Side-chain requirements of a minibinder designed against the methyltransferase RsmD

The starting design was a helical minibinder of 63 residues, modelled with its second and third helices and their connecting loop against the 16S rRNA (guanine(966)-N(2))-methyltransferase RsmD from Caulobacteraceae.

Starting design: DEEEAMELIAETEEEMKDPDNKKIVIELYKKAARLSEDSDSSELEKKLKKLDPLIKKYIEENQ

Target, possibly a single domain of the enzyme: MLRIVSGDFRGKALITPAGDHTRPTSDRARQAIFNILEHAPWSDGVRDRRVIDLFAGSGALGFEALSRGAAFCLFVETDEAARGAIRDNVDNLGGLFGKTRVHRRSATDLGVRPGADGPAFDLAFLDPPYGKGLGEQALEKLAAGGWLADGAIVVFERGSSEPPFEAPGYEMLDARDYGAARVHFLRASPGPG

The two are predicted to dock like this:
């Protein structure tokens, strides 16, 4: 069962997409990621952040951030069943109206940020399918479309056996292994990349 | 569907004038947000961005 680990919605179950056979990110892995975000010297935590959750699935990472006091989360997800689960989770958790948005967009073809005269995002989660280069493409599109504020933190999950990647325009802050996953923490760099 | 979403936003704002309309306000807002998922419209996104804090305030103040 997929559950929120901490914050205002601690212990509440999250709905997953109908017919979804993919394994959800473990509660332990999410706890570890957020412990790093809350305590690392390069991070200002999660509270009041504007979050974008790419490859959102059921929205587990975005909802955990909202539970811990994030101000807003945009969920990006192409799958209708997954978007349905996200909408149901918003309804079931309560208190999230005005704090979420769902976009049907490919994370690798984001375009320019809609409502560009509003604030960009300062925390991003990328949890793509392993081994397909999709995360690297999404990093490029986030930068090209103006989605990230200067100094935004990006949490990028990959399979632990994937080869090294390059992320022009991003600074590598940390990387941690959690079983088959390797999670990279990046900072979006301002100016010339 | 952009036109329909814009009409729903306007209806949401109108219903918010009455503090007793919380249920219908939420239904209209959800419908507008649902239609916006597929939209590339900057104008629609601007209107939703303006509506988001108002809906939050309305719900909090009319519990």
């Amino acid at each position: 069962m997929l559950r929120i680990v901490s914050g205002d919605f601690r212990g509440k179950a999250l709905i997953t997409p109908a017919g979804d056979h993919t394994r959800p990110t473990s509660d332990r892995a999410r706890q570890a990621i957020f412990n790093i975000l809350e305590h690392a010297p390069w991070s200002d935590g999660v509270r009041d952040r504007r979050v974008i959750d790419l490859f959102a699935g059921s929205g587990a990472l975005g909802f955990e951030a909202l539970s811990r006091g994030a101000a807003f989360c945009l969920f990006v997800e192409t799958d209708e069943a997954a978007r349905g689960a996200i909408r149901d989770n918003v309804d079931n958790l309560g208190g999230l109206f005005g704090k979420t948005r769902v976009h049907r967009r490919s994370a690798t073809d984001l375009g320019v940020r809609p409502g560009a005269d509003g604030p960009a995002f300062d925390l991003a989660f990328l949890d793509p399918p392993y081994g397909k280069g999709l995360g690297e493409q999404a990093l490029e599109k986030l930068a090209a479309g103006g989605w990230l504020a200067d100094g935004a933190i990006v949490v990028f999950e990959r399979g632990s056996s994937e080869p090294p990647f390059e992320a022009p325009g991003y600074e590598m802050l940390d990387a941690r292994d959690y079983g088959a996953a390797r999670v990279h923490f990046l900072r979006a760099s301002p100016g010339p990349g | 569907d952009e036109e329909e979403a814009m009409e729903l936003i306007a209806e949401t704002e109108e219903e918010m004038k009455d503090p007793d309309n919380k249920k219908i306000v939420i239904e209209l807002y959800k419908k507008a947000a649902r239609l916006s998922e597929d939209s590339d419209s900057s104008e629609l996104e601007k209107k939703l961005k303006k509506l988001d804090p108002l809906i939050k305030k309305y719900i909090e103040e009319n519990q």

Binder residues Ile26, Tyr29, Lys30 and Ile59 gathered around the target's Phe97. An acidic stretch of the binder faced a series of target arginines, pairing Glu37 with Arg83 and Arg87, Asp38 with Arg104, and Asp40 with Arg105. Along the third helix, Glu45 rested on the target's Pro114, while Leu48 and Asp52 met its Arg101.

All structures and binding effects were model predictions, and experiments might show otherwise. Each design was made by mutating the best binder so far, termed the template, and was compared with it.

1. With p.Lys49Asp in the third helix, the modelled interaction became much stronger. Lys49 had only grazed the target's Gly118, whereas Asp49 formed a salt bridge with its Arg101. The binder's Glu45 also came to lie against that arginine and pair with it. Replacing a positive charge with a negative one beside Arg101 probably accounted for the gain, and this design became the template.

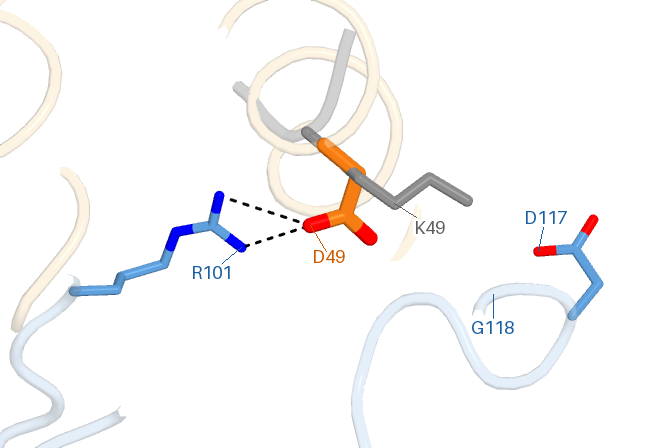
The p.Lys49Asp mutation, with the old side chain in gray, the new one in orange, and target residues Arg101, Asp117 and Gly118 in blue. Dashes in these pictures mark polar contacts in a single prediction; a bond that most other predictions lack is treated as absent in the text.

2. The mutation p.Ile59Leu, late in the third helix, improved the modelled interface. Both residues lay against the target's Phe97, so the contacts did not explain the difference, although leucine branches farther from the backbone and generally suits a helix better. Leu59 was carried forward with Asp49.

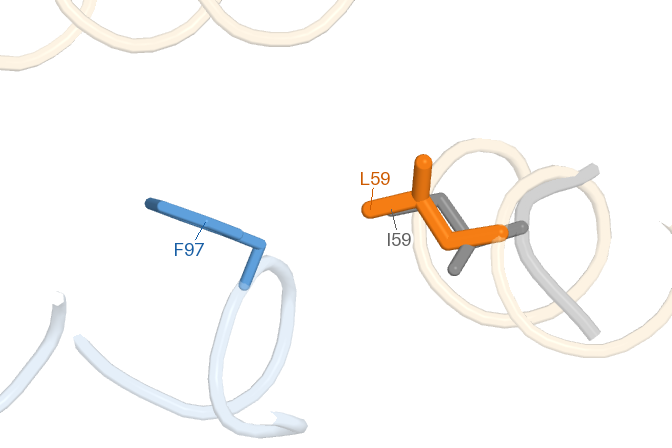
The p.Ile59Leu mutation beside target Phe97.

3. The calculation strongly disfavored p.Asp52Met. In the template, Asp52 of the third helix had touched the target's Gly98 and formed a salt bridge with Arg101. The methionine design could not be placed reliably on the target, plausibly because an uncharged side chain could not replace that pairing. Asp52 was retained.

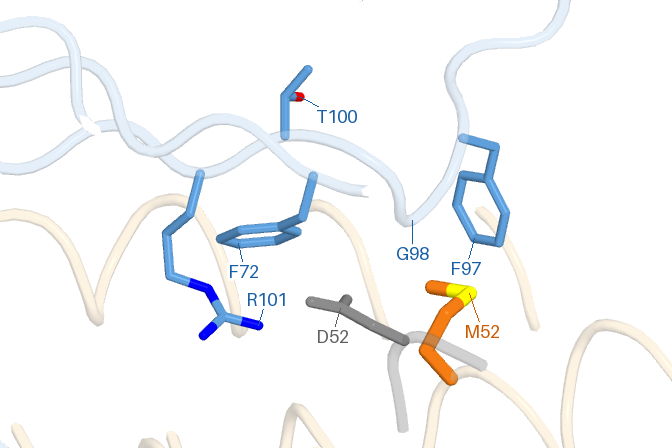
The p.Asp52Met mutation, with target Phe97, Gly98 and Arg101 among the residues shown.

4. At the same position, p.Asp52Val made the modelled interaction much weaker. Valine still reached the target's Gly98 but offered no charge to Arg101. Although the binder's Lys56 gained contact with target Phe97, its Ile26 and Lys30 lost theirs, and Tyr29 no longer hydrogen-bonded to the Gly98 backbone. Taken with the methionine result, this suggested that the aspartate helped to seat both helices, and it stayed in the template.

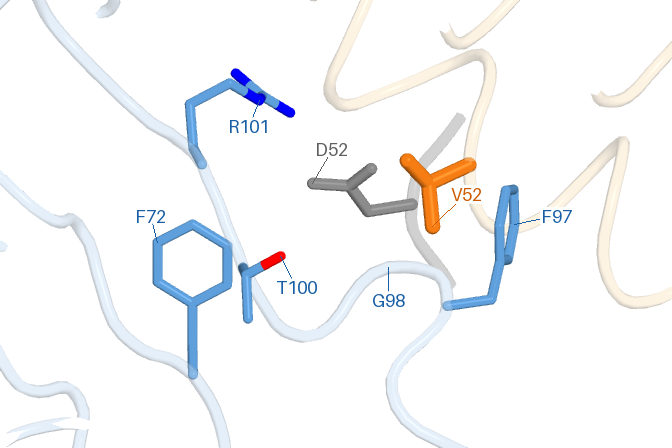
The p.Asp52Val mutation near target Phe72, Phe97, Gly98, Thr100 and Arg101.

5. The modelled interface deteriorated sharply with p.Glu45Leu, early in the third helix. Glu45 had lain against the target's Arg101 and Pro114, with a salt bridge to the arginine and a hydrogen bond to His103. Leucine made only nonpolar contact with His103 and Pro114, apparently too little to repay the lost polar interactions. The mutation was not kept.

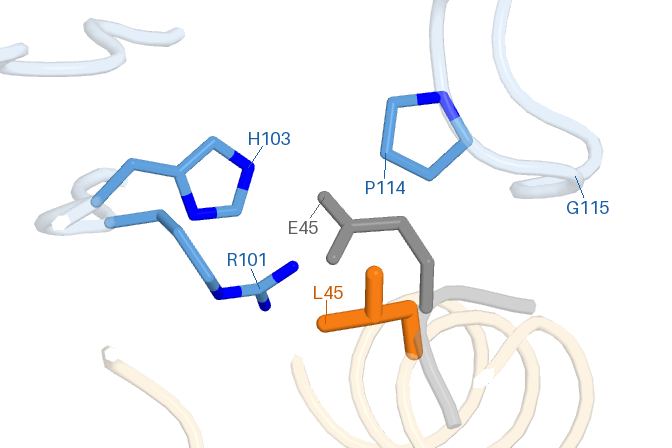
The p.Glu45Leu mutation among target Arg101, His103, Pro114 and Gly115.

6. The combination p.Ser36Val + p.Asp38Gln was heavily disfavored by the calculation and was set aside. Ser36, in the second helix, had scarcely reached the target's His103, while Asp38, in the loop, had formed a salt bridge with its Arg104. No dependable bound arrangement emerged for this design. Loss of the charge pair was one possible cause and a branched valine in the helix another, but their effects could not be separated.

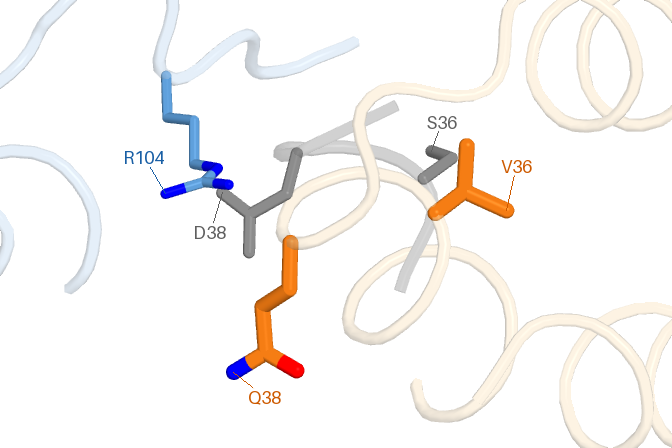
The mutations p.Ser36Val + p.Asp38Gln, shown with target Arg104.

7. Introducing p.Glu45Trp + p.Lys46Arg into the third helix strengthened the modelled interaction. Trp45 gave up the glutamate's polar bonds but spread across the target's Leu74, His103, Pro114 and Trp147, a surface that seemed well suited to a broad aromatic ring. Arg46 preserved the lysine's salt bridge with target Asp117, though not its contact with Gly115, and the binder's Glu37 gained a backbone hydrogen bond to His103. This comparison could not apportion the gain between the mutations, and both entered the template.

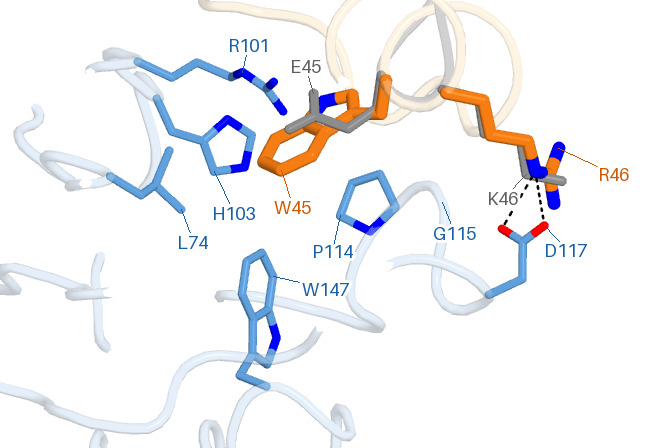
The mutations p.Glu45Trp + p.Lys46Arg, with target residues including Leu74, His103, Pro114, Asp117 and Trp147.

8. Reversing a loop charge through p.Asp40Lys left the modelled interaction essentially unchanged. Asp40 had formed a salt bridge with the target's Arg105, and lysine lay against the same arginine despite their like charges. That bridge therefore appeared to contribute little, as often happens with charge pairs open to water. The template kept Asp40.

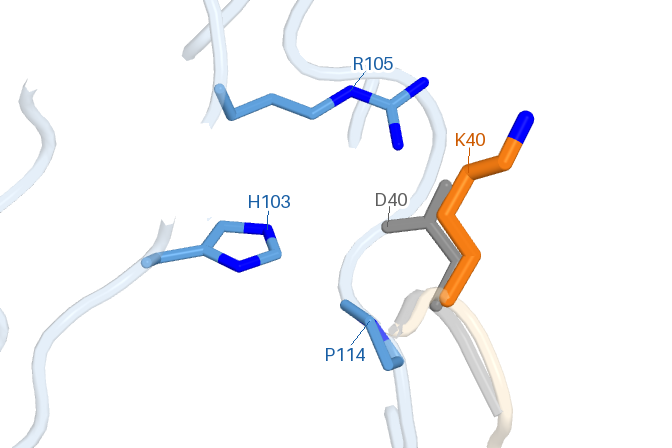
The p.Asp40Lys mutation near target His103, Arg105 and Pro114.

9. The neighboring loop mutation p.Ser41Tyr was neither favored nor disfavored by the calculation. Ser41 had made only glancing contact with the target's Pro114, and tyrosine found no consistent partner. An aromatic ring seemingly added nothing without a surface to rest on, and Ser41 remained.

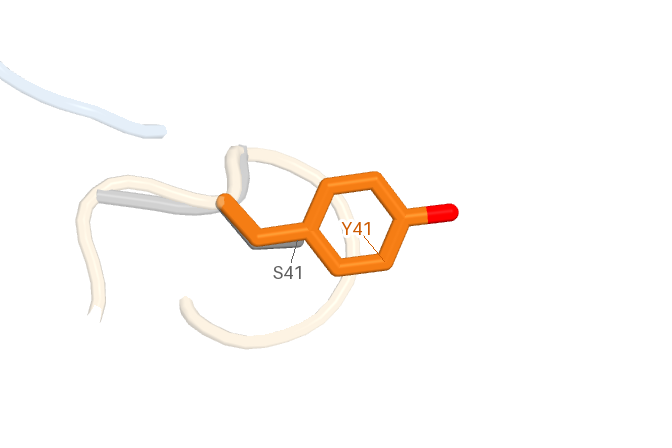
The p.Ser41Tyr mutation, with no target residue near enough to be drawn.

10. With p.Leu48Met + p.Lys56Ile, both in the third helix, the modelled interface stayed about the same. Methionine only brushed the target's Arg101, on which leucine had rested, while isoleucine reproduced the lysine's contacts with target Gly98 and Lys99. The backbone hydrogen bond from binder Glu37 to target His103 was lost. Both mutations appeared tolerable, although opposing effects could have cancelled, and neither was adopted.

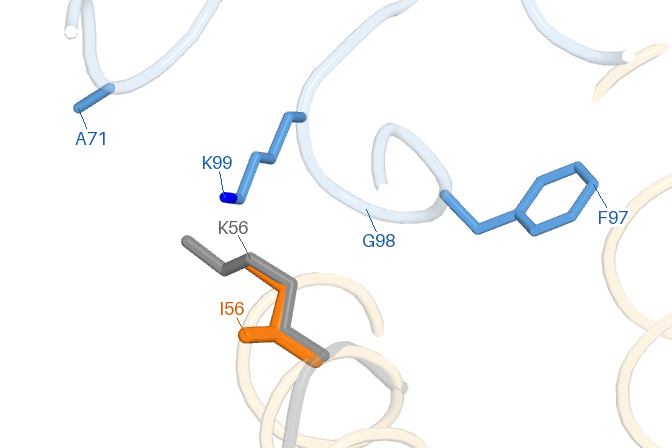
The p.Lys56Ile mutation alongside target Ala71, Phe97, Gly98 and Lys99.

11. The mutation p.Arg46Gln made no appreciable difference to the modelled interaction. Glutamine stayed against the target's Asp117 and replaced the arginine's salt bridge with a hydrogen bond. A neutral hydrogen-bond donor thus seemed sufficient at this point on the third helix, but the template retained Arg46.

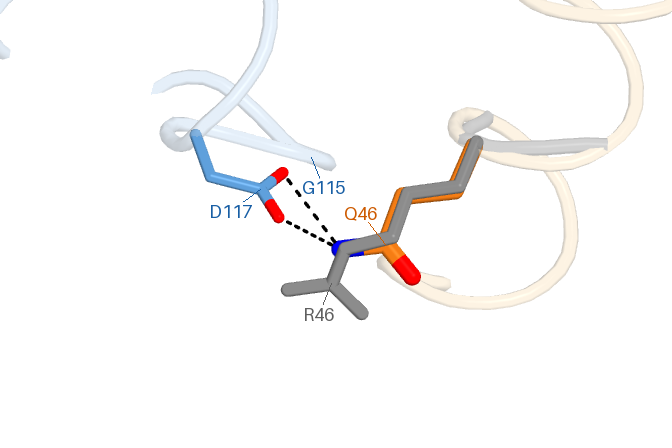
The p.Arg46Gln mutation beside target Gly115 and Asp117.

12. A large deterioration of the modelled interface followed p.Ile55Ser. Ile55, in the third helix, had only skimmed the target's Phe97 and Gly98, yet the serine design had no reliable placement on the target. Direct contacts did not explain so large an effect. The isoleucine may have supported the binder's own helical packing in a way that a small polar residue could not, and it was retained.

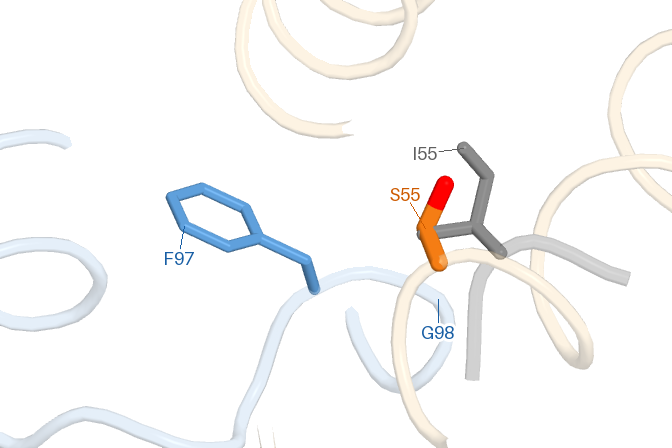
The p.Ile55Ser design laid onto the template's pose, with target Phe97 and Gly98.

13. At the end of the second helix, p.Glu37Tyr was strongly disfavored by the calculation. Glu37 had formed salt bridges with the target's Arg83 and Arg87, rested on Val102, and made backbone hydrogen bonds with His103 and Arg104. With tyrosine, the position of the binder became uncertain. A bulky neutral ring presumably could neither satisfy the arginines nor preserve the close approach to the target's backbone. The template was unchanged.

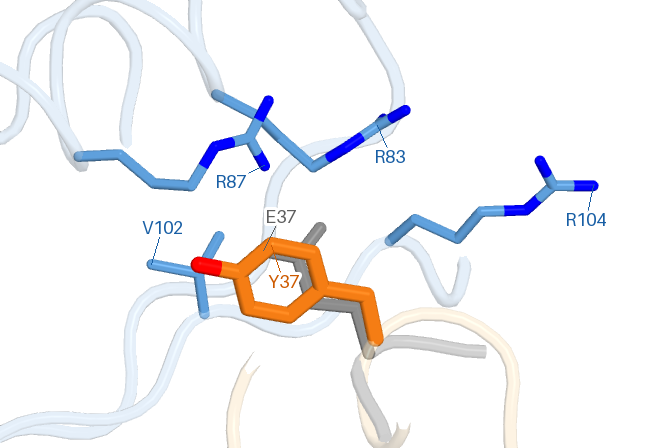
The p.Glu37Tyr mutation among target Arg83, Arg87, Val102 and Arg104.

14. The modelled interaction became far weaker with p.Leu48Asn. Both side chains lay against the target's Arg101, so no lost contact accounted for the result. Methionine had been tolerated here in a paired mutation despite little contact with that arginine, which suggested that nonpolar character or helix stability mattered more. Asparagine serves both poorly, and Leu48 was kept.

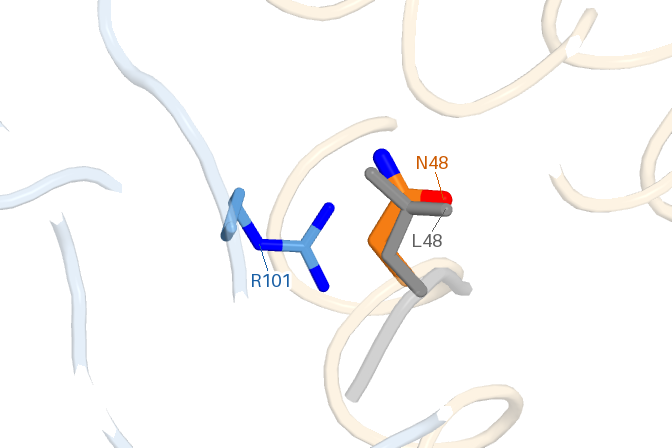
The p.Leu48Asn mutation next to target Arg101.

15. Exchanging aromatic residues through p.Trp45Tyr weakened the modelled interaction. Tyrosine touched the target's Arg101, His103 and Pro114 and hydrogen-bonded to the histidine, but it did not reach Leu74 or Trp147. The binder also lost the backbone bond from Glu37 to His103, the salt bridge from Arg46 to Asp117, and the contact of Leu48 with Arg101. The larger ring probably both covered more surface and kept its neighbors aligned, and Trp45 stayed.

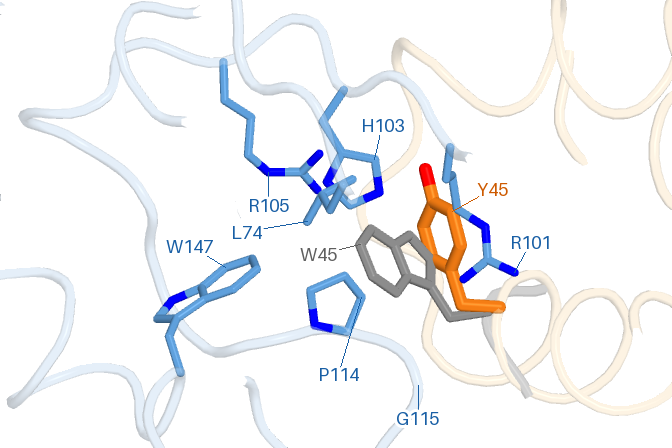
The p.Trp45Tyr mutation, with target residues including Leu74, Arg101, His103, Pro114 and Trp147.

16. Under p.Ser42His + p.Trp45Leu, the modelled interface deteriorated greatly. At the start of the third helix, histidine traded the serine's hydrogen bond to the target's Gly115 backbone for contact with Pro114. Of the target residues covered by tryptophan, leucine reached only Pro114. The result agreed with the earlier poor showing of leucine at position 45, although the histidine could also have contributed. Neither mutation was carried forward.

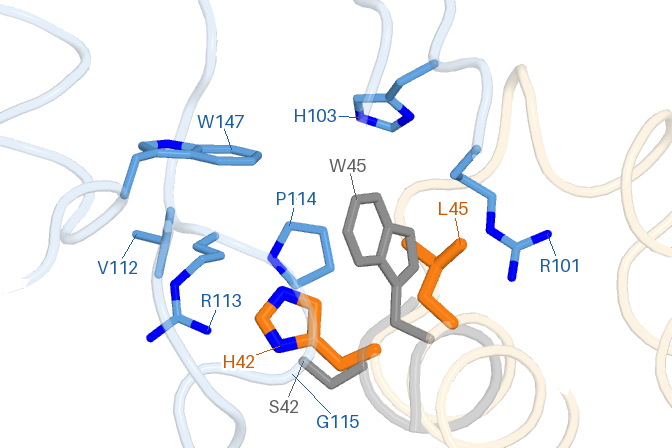
The mutations p.Ser42His + p.Trp45Leu, with target residues including His103, Pro114, Gly115 and Trp147.

17. The calculation was largely indifferent to p.Lys56Leu. Leucine maintained the lysine's contacts with the target's Gly98 and Lys99 and also reached Phe97. Neither that addition nor the removal of a positive charge beside Lys99 brought a clear benefit, consistent with the earlier design containing isoleucine here. Lys56 remained in the template.

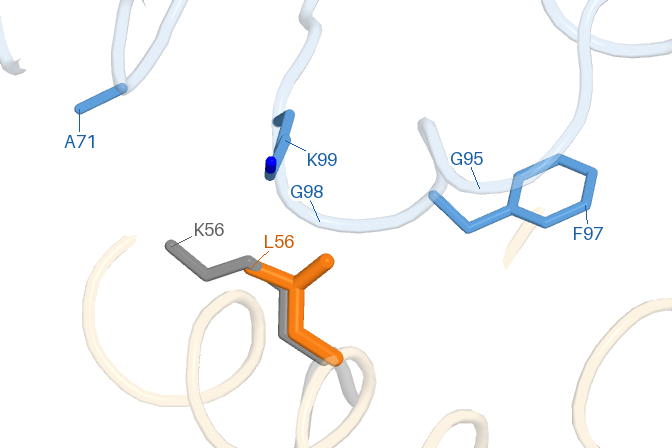
The p.Lys56Leu mutation, with target Phe97, Gly98 and Lys99 among the residues shown.

18. Removing a loop side chain through p.Asp40Gly left the modelled interaction about as strong as before. The salt bridge with the target's Arg105 disappeared, and glycine made only marginal contact with Arg105 and Pro114. Like the lysine design, this implied that the charge pair was dispensable. The template stood as it was.

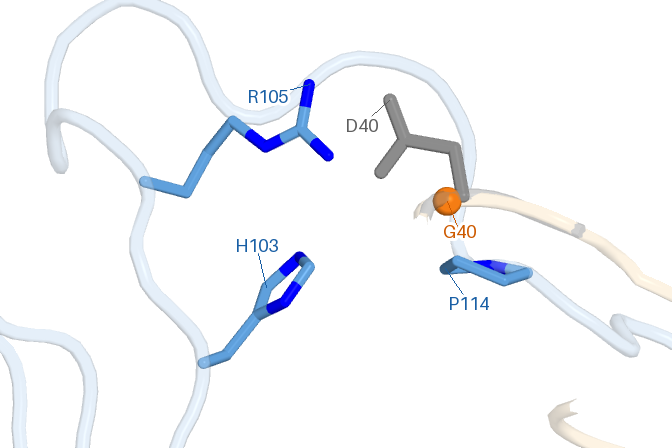
The p.Asp40Gly mutation alongside target His103, Arg105 and Pro114.

The best design overall was design 7, which carried p.Glu45Trp + p.Lys46Arg + p.Lys49Asp + p.Ile59Leu. Its interface was predicted with confidence, and its modelled interaction was much stronger than that of the starting design.

Final design: DEEEAMELIAETEEEMKDPDNKKIVIELYKKAARLSEDSDSSELWRKLDKLDPLIKKYLEENQ

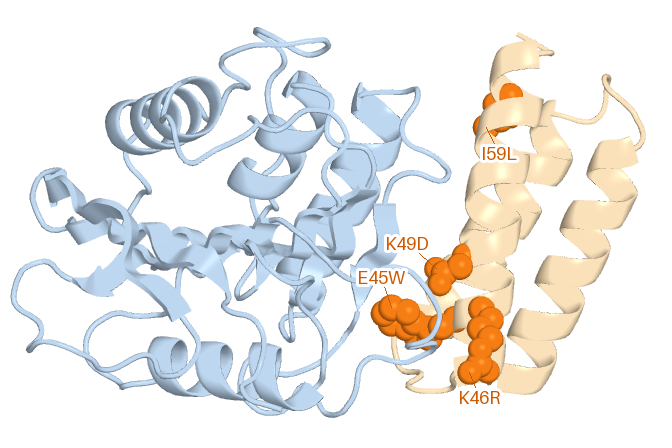
The whole final complex, with the target in pale blue, the binder in pale orange, and side chains that differ from the start as orange spheres.

Taken together, the predictions favored a binder that met particular target arginines with acidic side chains: glutamate at position 37 for Arg83 and Arg87, and aspartates at 49 and 52 for Arg101. The pairing of binder Asp38 with target Arg104 may also have mattered, as may the hydrogen bond from binder Ser42 to target Gly115, but each was altered only alongside another mutation.

The preferred nonpolar contacts came from tryptophan at position 45, spanning the target's Leu74, His103, Pro114 and Trp147, and from leucine at 59, which joined binder Ile26, Tyr29 and Lys30 around target Phe97. Positions 48 and 55 appeared to need nonpolar side chains despite their modest contacts. Arginine and glutamine served about equally at 46, and positions 40, 41 and 56 tolerated the replacements examined. The predictions argued against lysine at 49, uncharged replacements for the acids at 37 and 52, leucine or tyrosine in place of tryptophan at 45, and small polar residues at 48 or 55.